Side-chain replacements in an antibody Fv modelled against an AlpA family phage regulatory protein

Target, an AlpA family phage regulatory protein from Rhodobacterales: MPEHYLADVQPAARYGVHRSTPWRWTKTDPTFPQPIILSPGCTRWKLSDIEAWEEQKAAPVGRETALRSSR

Starting heavy and light variable domains: VH: QVQLQESGPGLVKPSETLSLTCTVSGGSSIRSRSSWIRQPPGKGLEWIGYITESGITKYNPSLKSRVTISVDTAKNQFSLNLNSVTAADTAVYYCARGTLIIGSMGYIHFYMDVWGQGTPVTVSS VL: DIVMTQSPLSLPVTPGEPASMSCRSSQSLLSNNGDNLLDWYLQKPGQSPQLLIYLASKRASGVSDRFSGSGSGTNFTLKISRVEAEDVGVYYCMQQYALPYTFGPGTKVDIK

Structure prediction before any mutation:
């Protein structure tokens, strides 16, 4: 599978939020994926990292386990 | 509007591989979760598994040793391979698309909002 | 696996009257954020399933407000305020709390 790289407007549209929100999440949510610097001025999120995060956020049985793990 | 259509052979011999393809049309690419579900004749629904656009897969443990789901984003297709079939695998097979929802608390939910019409598959000599 | 049960398995109805059916899970479907991870589908005769209700109580797009879902934890109810002829079919509940995702056996709604 080729990797897809997302500019900030793409995760923002995906989640229905402002383009600044994914940047804020990289700083405020320790689970949100960190972007990759491809070149100066070109910072992107890997789609595979975004989807891995989405799978984690959609796993409520894992949430109980994760709360115990985060201690 | 998004439409899904299953395709593949309707008759498969025992011990062979069942191969189905779901084609997504209507101006939308494969997104979120692309799922396979089956329904044996006169019975209820069984979730087989899903794949995401980047290739994350989850399978029903009852089928995990025999099932592979794959995605071809260039063709807007995802596929089901089920190995070593028996009469118990006779069913109507459905593909479905998961739609992602995010709430204010940052939790993510998926639901299967678009389904294909279903394709009957018979496993018989 | 989470076992889903539904009652009644067969529900004869008269158009214009209300209808109610239930779904029970072998363990709680209530997530930490207060959402119940339970969906309802309708499969009309000869058709594929269609989503009616998600998160126990939220109607999917285009679904009539005659349908309502309620319940929490292990007990869930789907109600139709006034049955119409096009409501005939099998109603399935499905849990998305844990893998594998599982469906109930269905409640078959038929006109008397």
């Amino acid at each position: 599978m080729p990797e897809h790289y997302l500019a900030d407007v793409q995760p923002a549209a995906r989640y229905g939020v402002h383009r600044s929100t994914p940047w804020r999440w990289t700083k405020t949510d320790p689970t949100f994926p960190q972007p990759i610097i491809l070149s100066p001025g070109c910072t992107r999120w890997k789609l595979s990292d975004i989807e891995a995060w989405e799978e984690q956020k959609a796993a409520p049985v894992g949430r109980e386990t994760a709360l115990r793990s985060s201690r | 509007q998004v439409q899904l259509q299953e395709s593949g052979p309707g008759l498969v011999k025992p011990s062979e591989t069942l191969s189905l393809t779901c084609t997504v049309s209507g101006g939308s690419s494969i997104r979120s979760r692309s799922s396979w579900i089956r329904q044996p004749p006169g019975k209820g629904l069984e979730w087989i598994g899903y794949i995401t656009e980047s290739g994350i897969t989850k399978y029903n443990p009852s089928l995990k040793s025999r099932v592979t789901i794959s995605v071809d984003t260039a063709k807007n297709q995802f596929s089901l391979n089920l190995n070593s079939v028996t009469a118990a695998d006779t069913a109507v097979y459905y593909c479905a698309r998961g739609t992602l929802i995010i709430g204010s608390m940052g939790y993510i939910h998926f639901y299967m909002d678009v389904w294909g019409q279903g394709t009957p598959v018979t496993v018989s000599s | 696996d989470i076992v889903m049960t539904q009652s009644p398995l067969s529900l004869p109805v008269t158009p214009g009257e209300p209808a109610s059916m239930s779904c029970r899970s072998s363990q709680s479907l209530l997530s930490n954020n207060g959402d119940n991870l339970l969906d309802w589908y309708l499969q009309k005769p000869g058709q594929s399933p269609q989503l009616l209700i998600y998160l126990a109580s939220k109607r999917a797009s285009g679904v009539s407000d005659r349908f309502s879902g309620s319940g929490s934890g292990t007990n869930f109810t789907l109600k139709i305020s006034r049955v119409e002829a096009e409501d005939v079919g099998v109603y399935y509940c499905m849990q998305q709390y844990a893998l594998p995702y599982t469906f109930g056996p269905g409640t078959k709604v038929d006109i008397k």

The site centres on a helical stretch of the target containing Glu51, Glu54 and Glu55. Heavy Thr52 and Ser54 hydrogen-bond to Glu51, while Glu55 forms a salt bridge with heavy Arg33 and a hydrogen bond with heavy Tyr50. Heavy CDR3 covers target Tyr15, Trp53, Glu54, Lys57 and Ala58, and light Tyr97 rests on target Pro60.

All structures and outcomes here are computed predictions, not assay results. Numbering is sequential along each chain, without an antibody scheme. Antibody residues are labelled heavy or light, and unlabelled residues are the target's. Each variant is compared with the parent sequence, the best design up to that point.

Heavy I30Y is predicted to be neutral. The isoleucine has no stable contact, whereas the tyrosine lies against Arg14 and hydrogen-bonds to its backbone. Heavy Ile102 meanwhile loses Tyr15, which may offset the gain. The parent sequence stands.

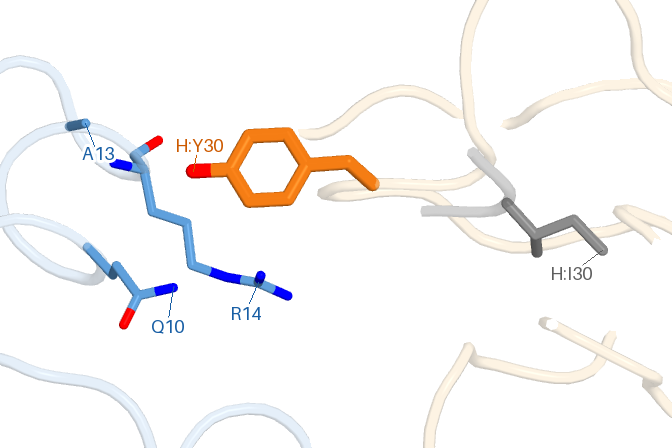
Heavy I30Y near target Gln10, Ala13 and Arg14, with the old binder overlaid on the new pose (old side chain gray, new orange, target blue). These views use one predicted model apiece and draw its polar contacts as dashes; the discussion ignores those that don't recur across predictions.

Heavy G55A + light Y97L is predicted to be harmless but no improvement, and is not kept. Alanine, like glycine, only grazes Met1 and Glu51. The leucine largely gives up the tyrosine's contact with Pro60, and heavy Ser54 loses Leu47, suggesting that neither contact is essential.

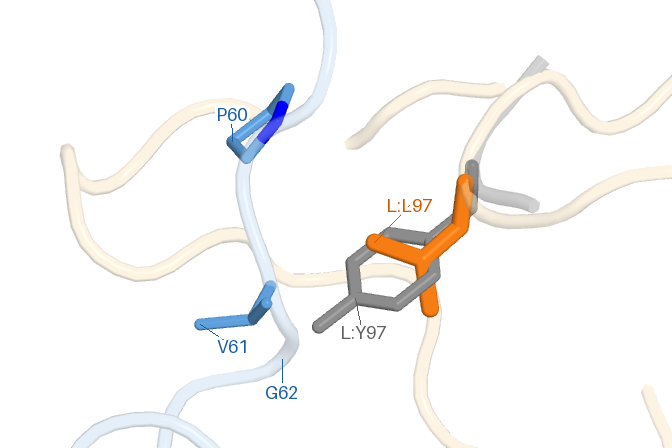
Light Y97L with target Pro60, Val61 and Gly62.

Heavy T52E is predicted to be strongly deleterious and is discarded. The threonine sits against Glu51 and hydrogen-bonds to it, while the variant cannot be placed reliably on the target. A longer, negatively charged side chain probably both removes that bond and repels the target's glutamates.

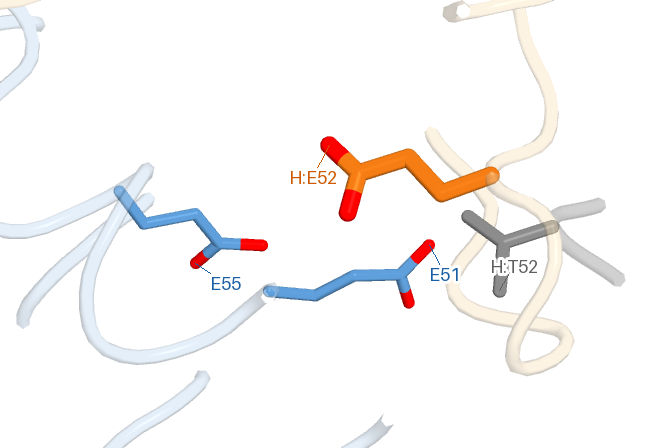
Heavy T52E with target Glu51 and Glu55.

Heavy G106L is predicted to improve binding and becomes the parent sequence. Glycine merely brushes Lys57, but leucine reaches Trp25, Asp29 and Trp53. Burying a nonpolar side chain against the tryptophan rings is the likely source of the gain.

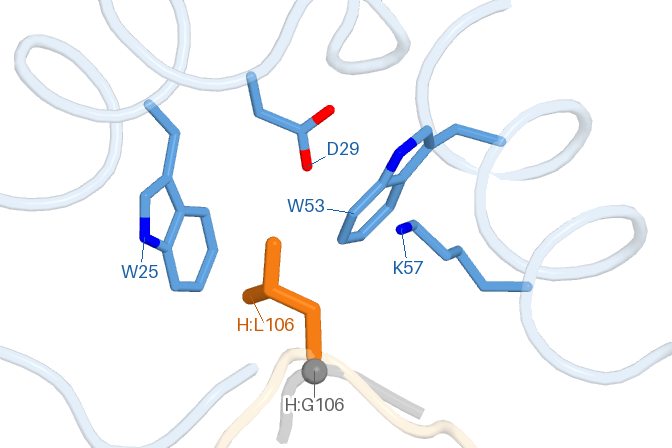
Heavy G106L with target Trp25, Asp29, Trp53 and Lys57.

Heavy I56F underperforms in silico and is dropped. The ring touches Glu51, Ala52 and Glu55, just as isoleucine does. Elsewhere, heavy Leu106 loses Trp53 and light Leu37 loses Pro60, so the extra bulk may shift the antibody on the helix.

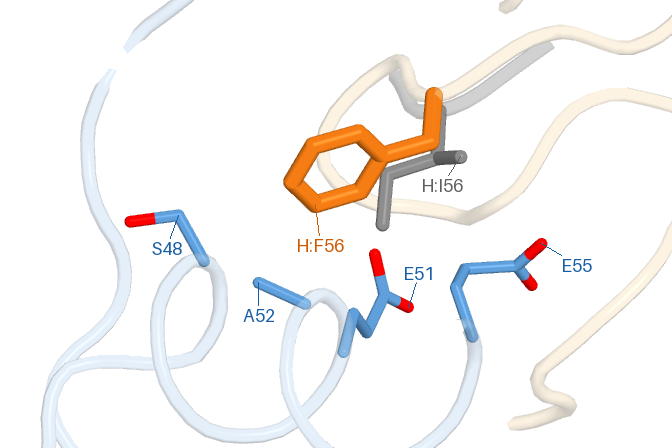
Heavy I56F with target Ser48, Glu51, Ala52 and Glu55.

Heavy R31K leaves predicted binding essentially unchanged and is not adopted. Arginine only skims Arg14, and lysine skims Arg14 and Glu51. The charge is conserved, and neither side chain has a firm partner.

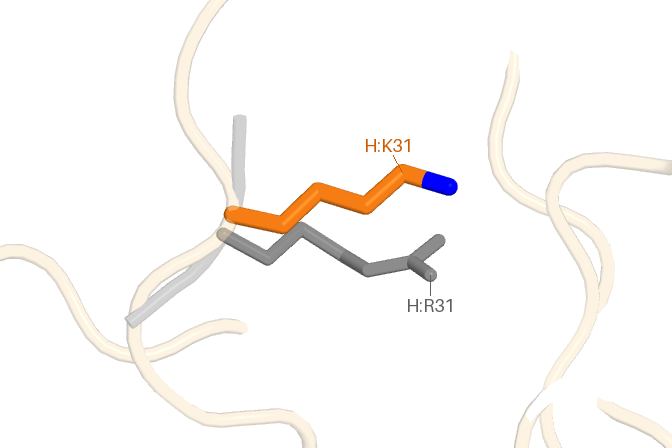
Heavy R31K, with no target residue near enough to draw.

Heavy R31G + light D35V outperforms the parent sequence in silico, and both replacements are carried forward. Glycine gives up the arginine's faint contact with Arg14, and light position 35 has no stable contact before or after. Light Asn32 gains a main-chain hydrogen bond with Pro60, while heavy Ile56 loses Ala52. Altered loop shape may be responsible, but the contacts do not settle the cause or which replacement matters.

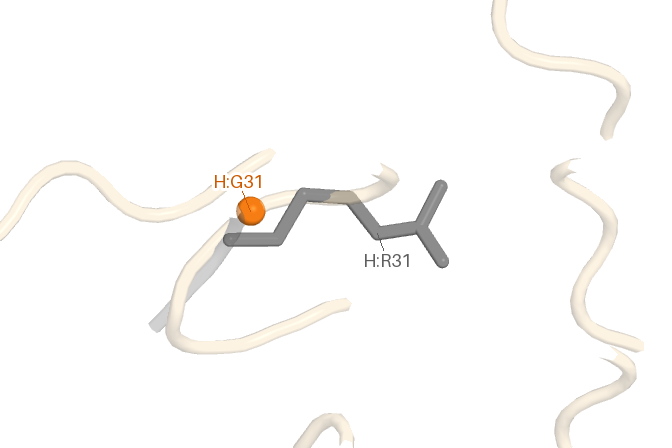
Heavy R31G, with no target residue within drawing range.

Heavy I102L + heavy Y107R is predicted to be beneficial and gives the next parent sequence. Leucine keeps the isoleucine's contacts with Tyr15 and Trp25. Where tyrosine only grazes Lys57, arginine hydrogen-bonds to the backbone of Lys57 and Ala59, a setting at the end of a helix that generally suits a positive donor. Heavy Ile108 adds Tyr15 and recovers a main-chain bond with Lys57, and heavy Ile56 regains Ala52, while light Ser31, Asn32 and Leu37 release Pro60. The pair may seat heavy CDR3 better, though neither replacement is tested alone.

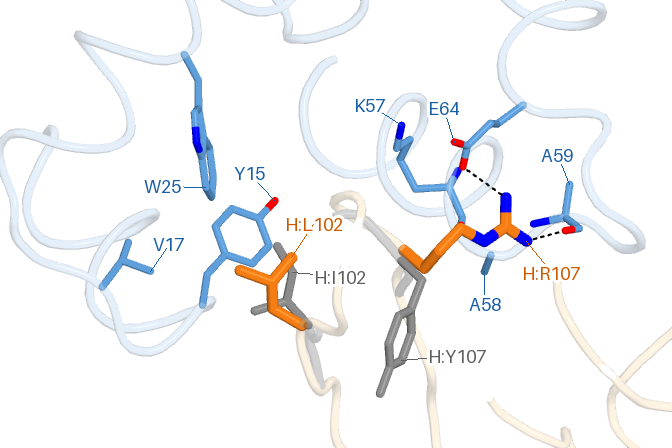
Heavy I102L + heavy Y107R with target Tyr15, Trp25, Lys57 and Ala59.

Heavy I30Y + heavy F110Y is predicted to be neutral, leaving the parent sequence in place. Heavy Tyr30 now only brushes Gln10 and Arg14, and heavy Tyr110 covers Ala58 as phenylalanine does. Heavy Leu106 loses Asp29 and heavy Ile108 loses Trp53 without evident cost. The added hydroxyl at heavy 110 seems tolerated but finds no partner.

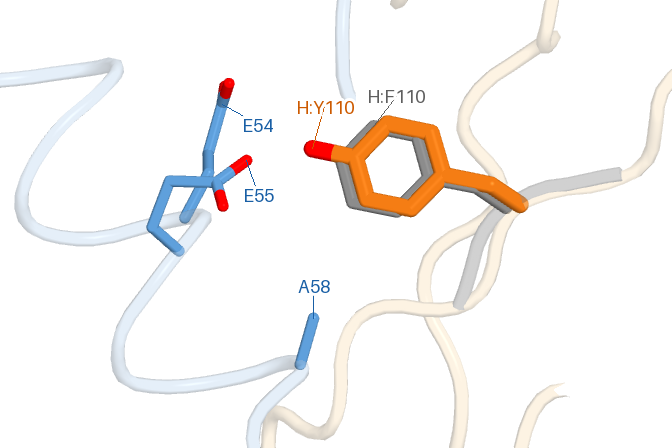
Heavy F110Y with target Glu54, Glu55 and Ala58.

Heavy F110L + light Y97F is predicted to impair binding and is rejected. The light-chain ring still rests on Pro60, but leucine scarcely reaches Ala58. A broad aromatic face may be needed to cover so small a target side chain.

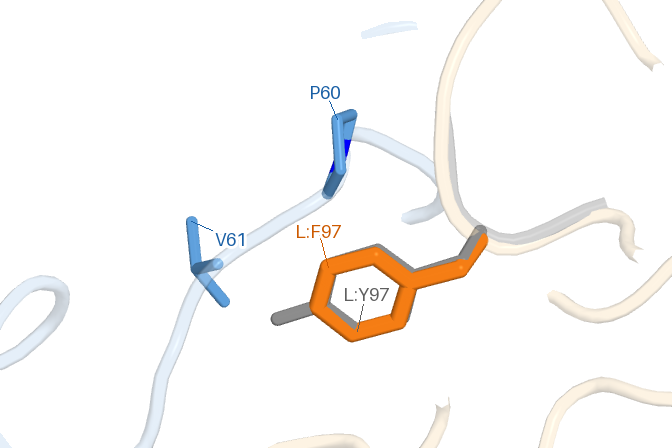
Light Y97F with target Pro60 and Val61.

Heavy I30Y + heavy I101L performs on a par with the parent sequence in silico and is set aside. The tyrosine again makes only glancing contact with Gln10 and Arg14. Neither isoleucine nor leucine at heavy 101 engages the target steadily, which may explain the indifference.

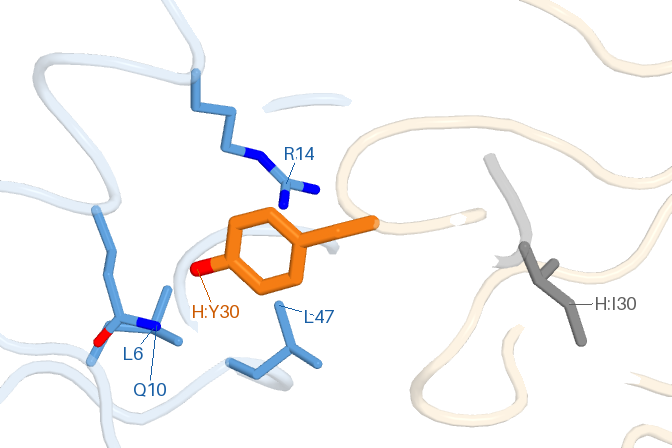
Heavy I30Y near target Leu6, Gln10, Arg14 and Leu47, with the old binder overlaid on the new pose.

Heavy I30Y + light Y97F is predicted to be neutral and is not retained. The tyrosine skims Leu6, Gln10 and Arg14, and the phenylalanine loosens to a faint contact with Pro60 and Val61. Both positions appear peripheral.

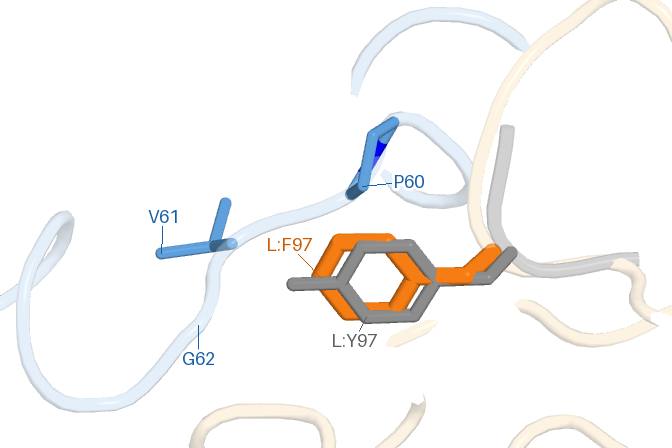
Light Y97F with target Pro60, Val61 and Gly62.

Heavy L100I + heavy L106W is predicted to be very harmful and is discarded. Isoleucine preserves the contacts with Tyr15 and Glu54. Tryptophan keeps Trp25 and Asp29 but trades Trp53 for Lys57. The indole may be too large for the space leucine fills, although the altered branching at heavy 100 could also contribute.

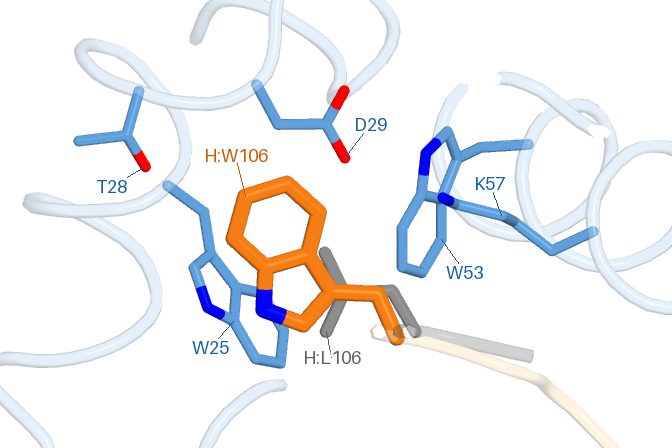
Heavy L106W with target Trp25, Asp29, Trp53 and Lys57.

Heavy R33Q + light N32Y underperforms in silico, so the parent sequence is kept. Glutamine reduces the Glu55 salt bridge to a hydrogen bond. The tyrosine reaches Val61, where asparagine has no stable contact, and heavy Arg107 shifts a backbone bond from Lys57 to Ala58. Loss of the charge pair is a plausible cause, but it is not isolated.

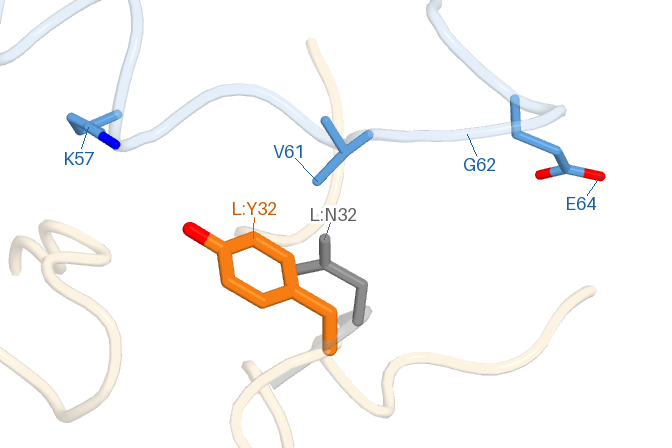
Light N32Y with target Lys57, Val61, Gly62 and Glu64.

Light Y97F alone is predicted to be neutral and is not adopted. Either ring rests on Pro60, so the hydroxyl appears dispensable. This points to heavy F110L as the liability in their earlier pairing.

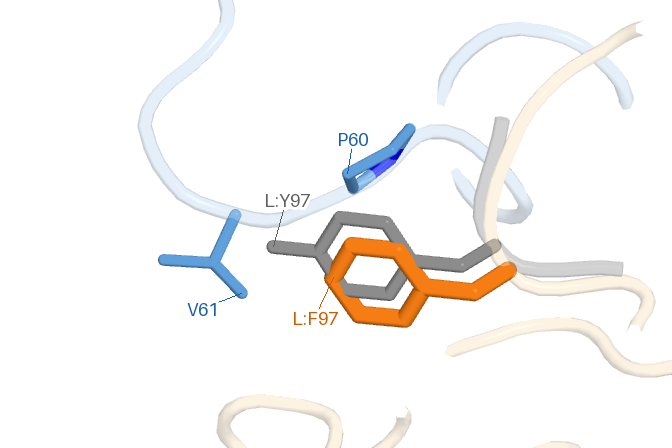
Light Y97F beside target Pro60 and Val61.

Heavy R33L + light Y97F is predicted to be strongly deleterious and is rejected. No reliable binding pose emerges, so the new contacts cannot be read. Because light Y97F alone is tolerated, the loss points to heavy R33L, which can offer Glu55 neither a charge nor a hydrogen bond.

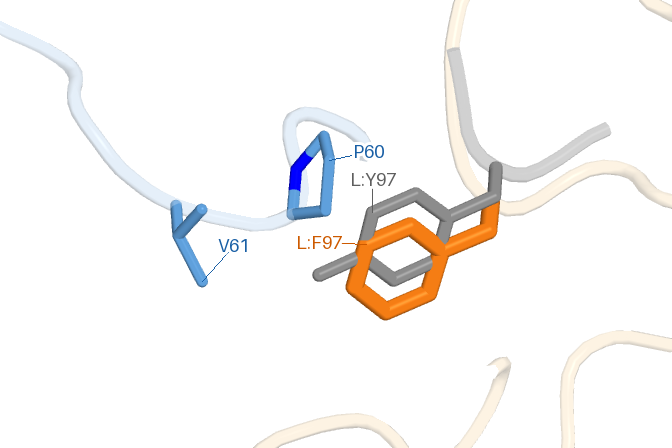
Light Y97F shown with target Pro60 and Val61.

The best design carries heavy R31G + I102L + G106L + Y107R and light D35V. It far outperforms the starting design in silico, and its interface is modelled with confidence.

Final sequences: VH: QVQLQESGPGLVKPSETLSLTCTVSGGSSIGSRSSWIRQPPGKGLEWIGYITESGITKYNPSLKSRVTISVDTAKNQFSLNLNSVTAADTAVYYCARGTLILGSMLRIHFYMDVWGQGTPVTVSS VL: DIVMTQSPLSLPVTPGEPASMSCRSSQSLLSNNGVNLLDWYLQKPGQSPQLLIYLASKRASGVSDRFSGSGSGTNFTLKISRVEAEDVGVYYCMQQYALPYTFGPGTKVDIK

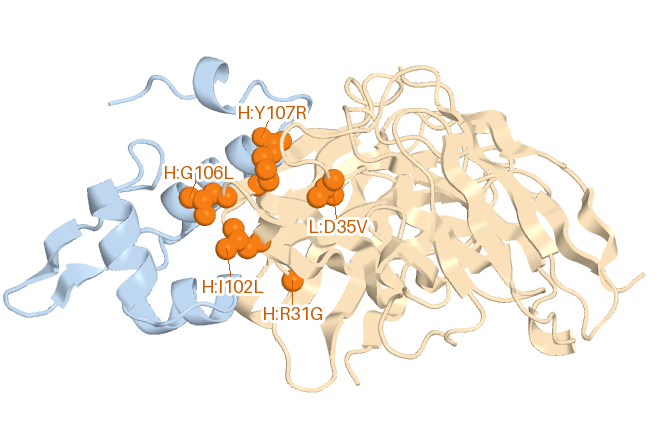
The final complex, with the target pale blue, the antibody pale orange and side chains that differ from the start as orange spheres.

The predictions favor a binder that meets the target's acidic helix with positive charge and hydrogen-bond donors: arginine at heavy 33 and tyrosine at heavy 50 for Glu55, and small hydroxyl side chains at heavy 52 and 54 for Glu51. They also favor medium-sized aliphatic residues at heavy 100, 102, 106 and 108 against the aromatic surface of Tyr15, Trp25 and Trp53. Isoleucine suits heavy 56, an aromatic ring at heavy 110 covers Ala58, and arginine at heavy 107, introduced alongside heavy Leu102, engages the backbone of Lys57 and Ala59.

The replacements tried at heavy 30, 55 and 101 and light 97 appear to matter little. The predictions argue against an acid at heavy 52, an uncharged residue at heavy 33, phenylalanine at heavy 56 and leucine at heavy 110. Tryptophan at heavy 106, tested only together with heavy L100I, is also suspect.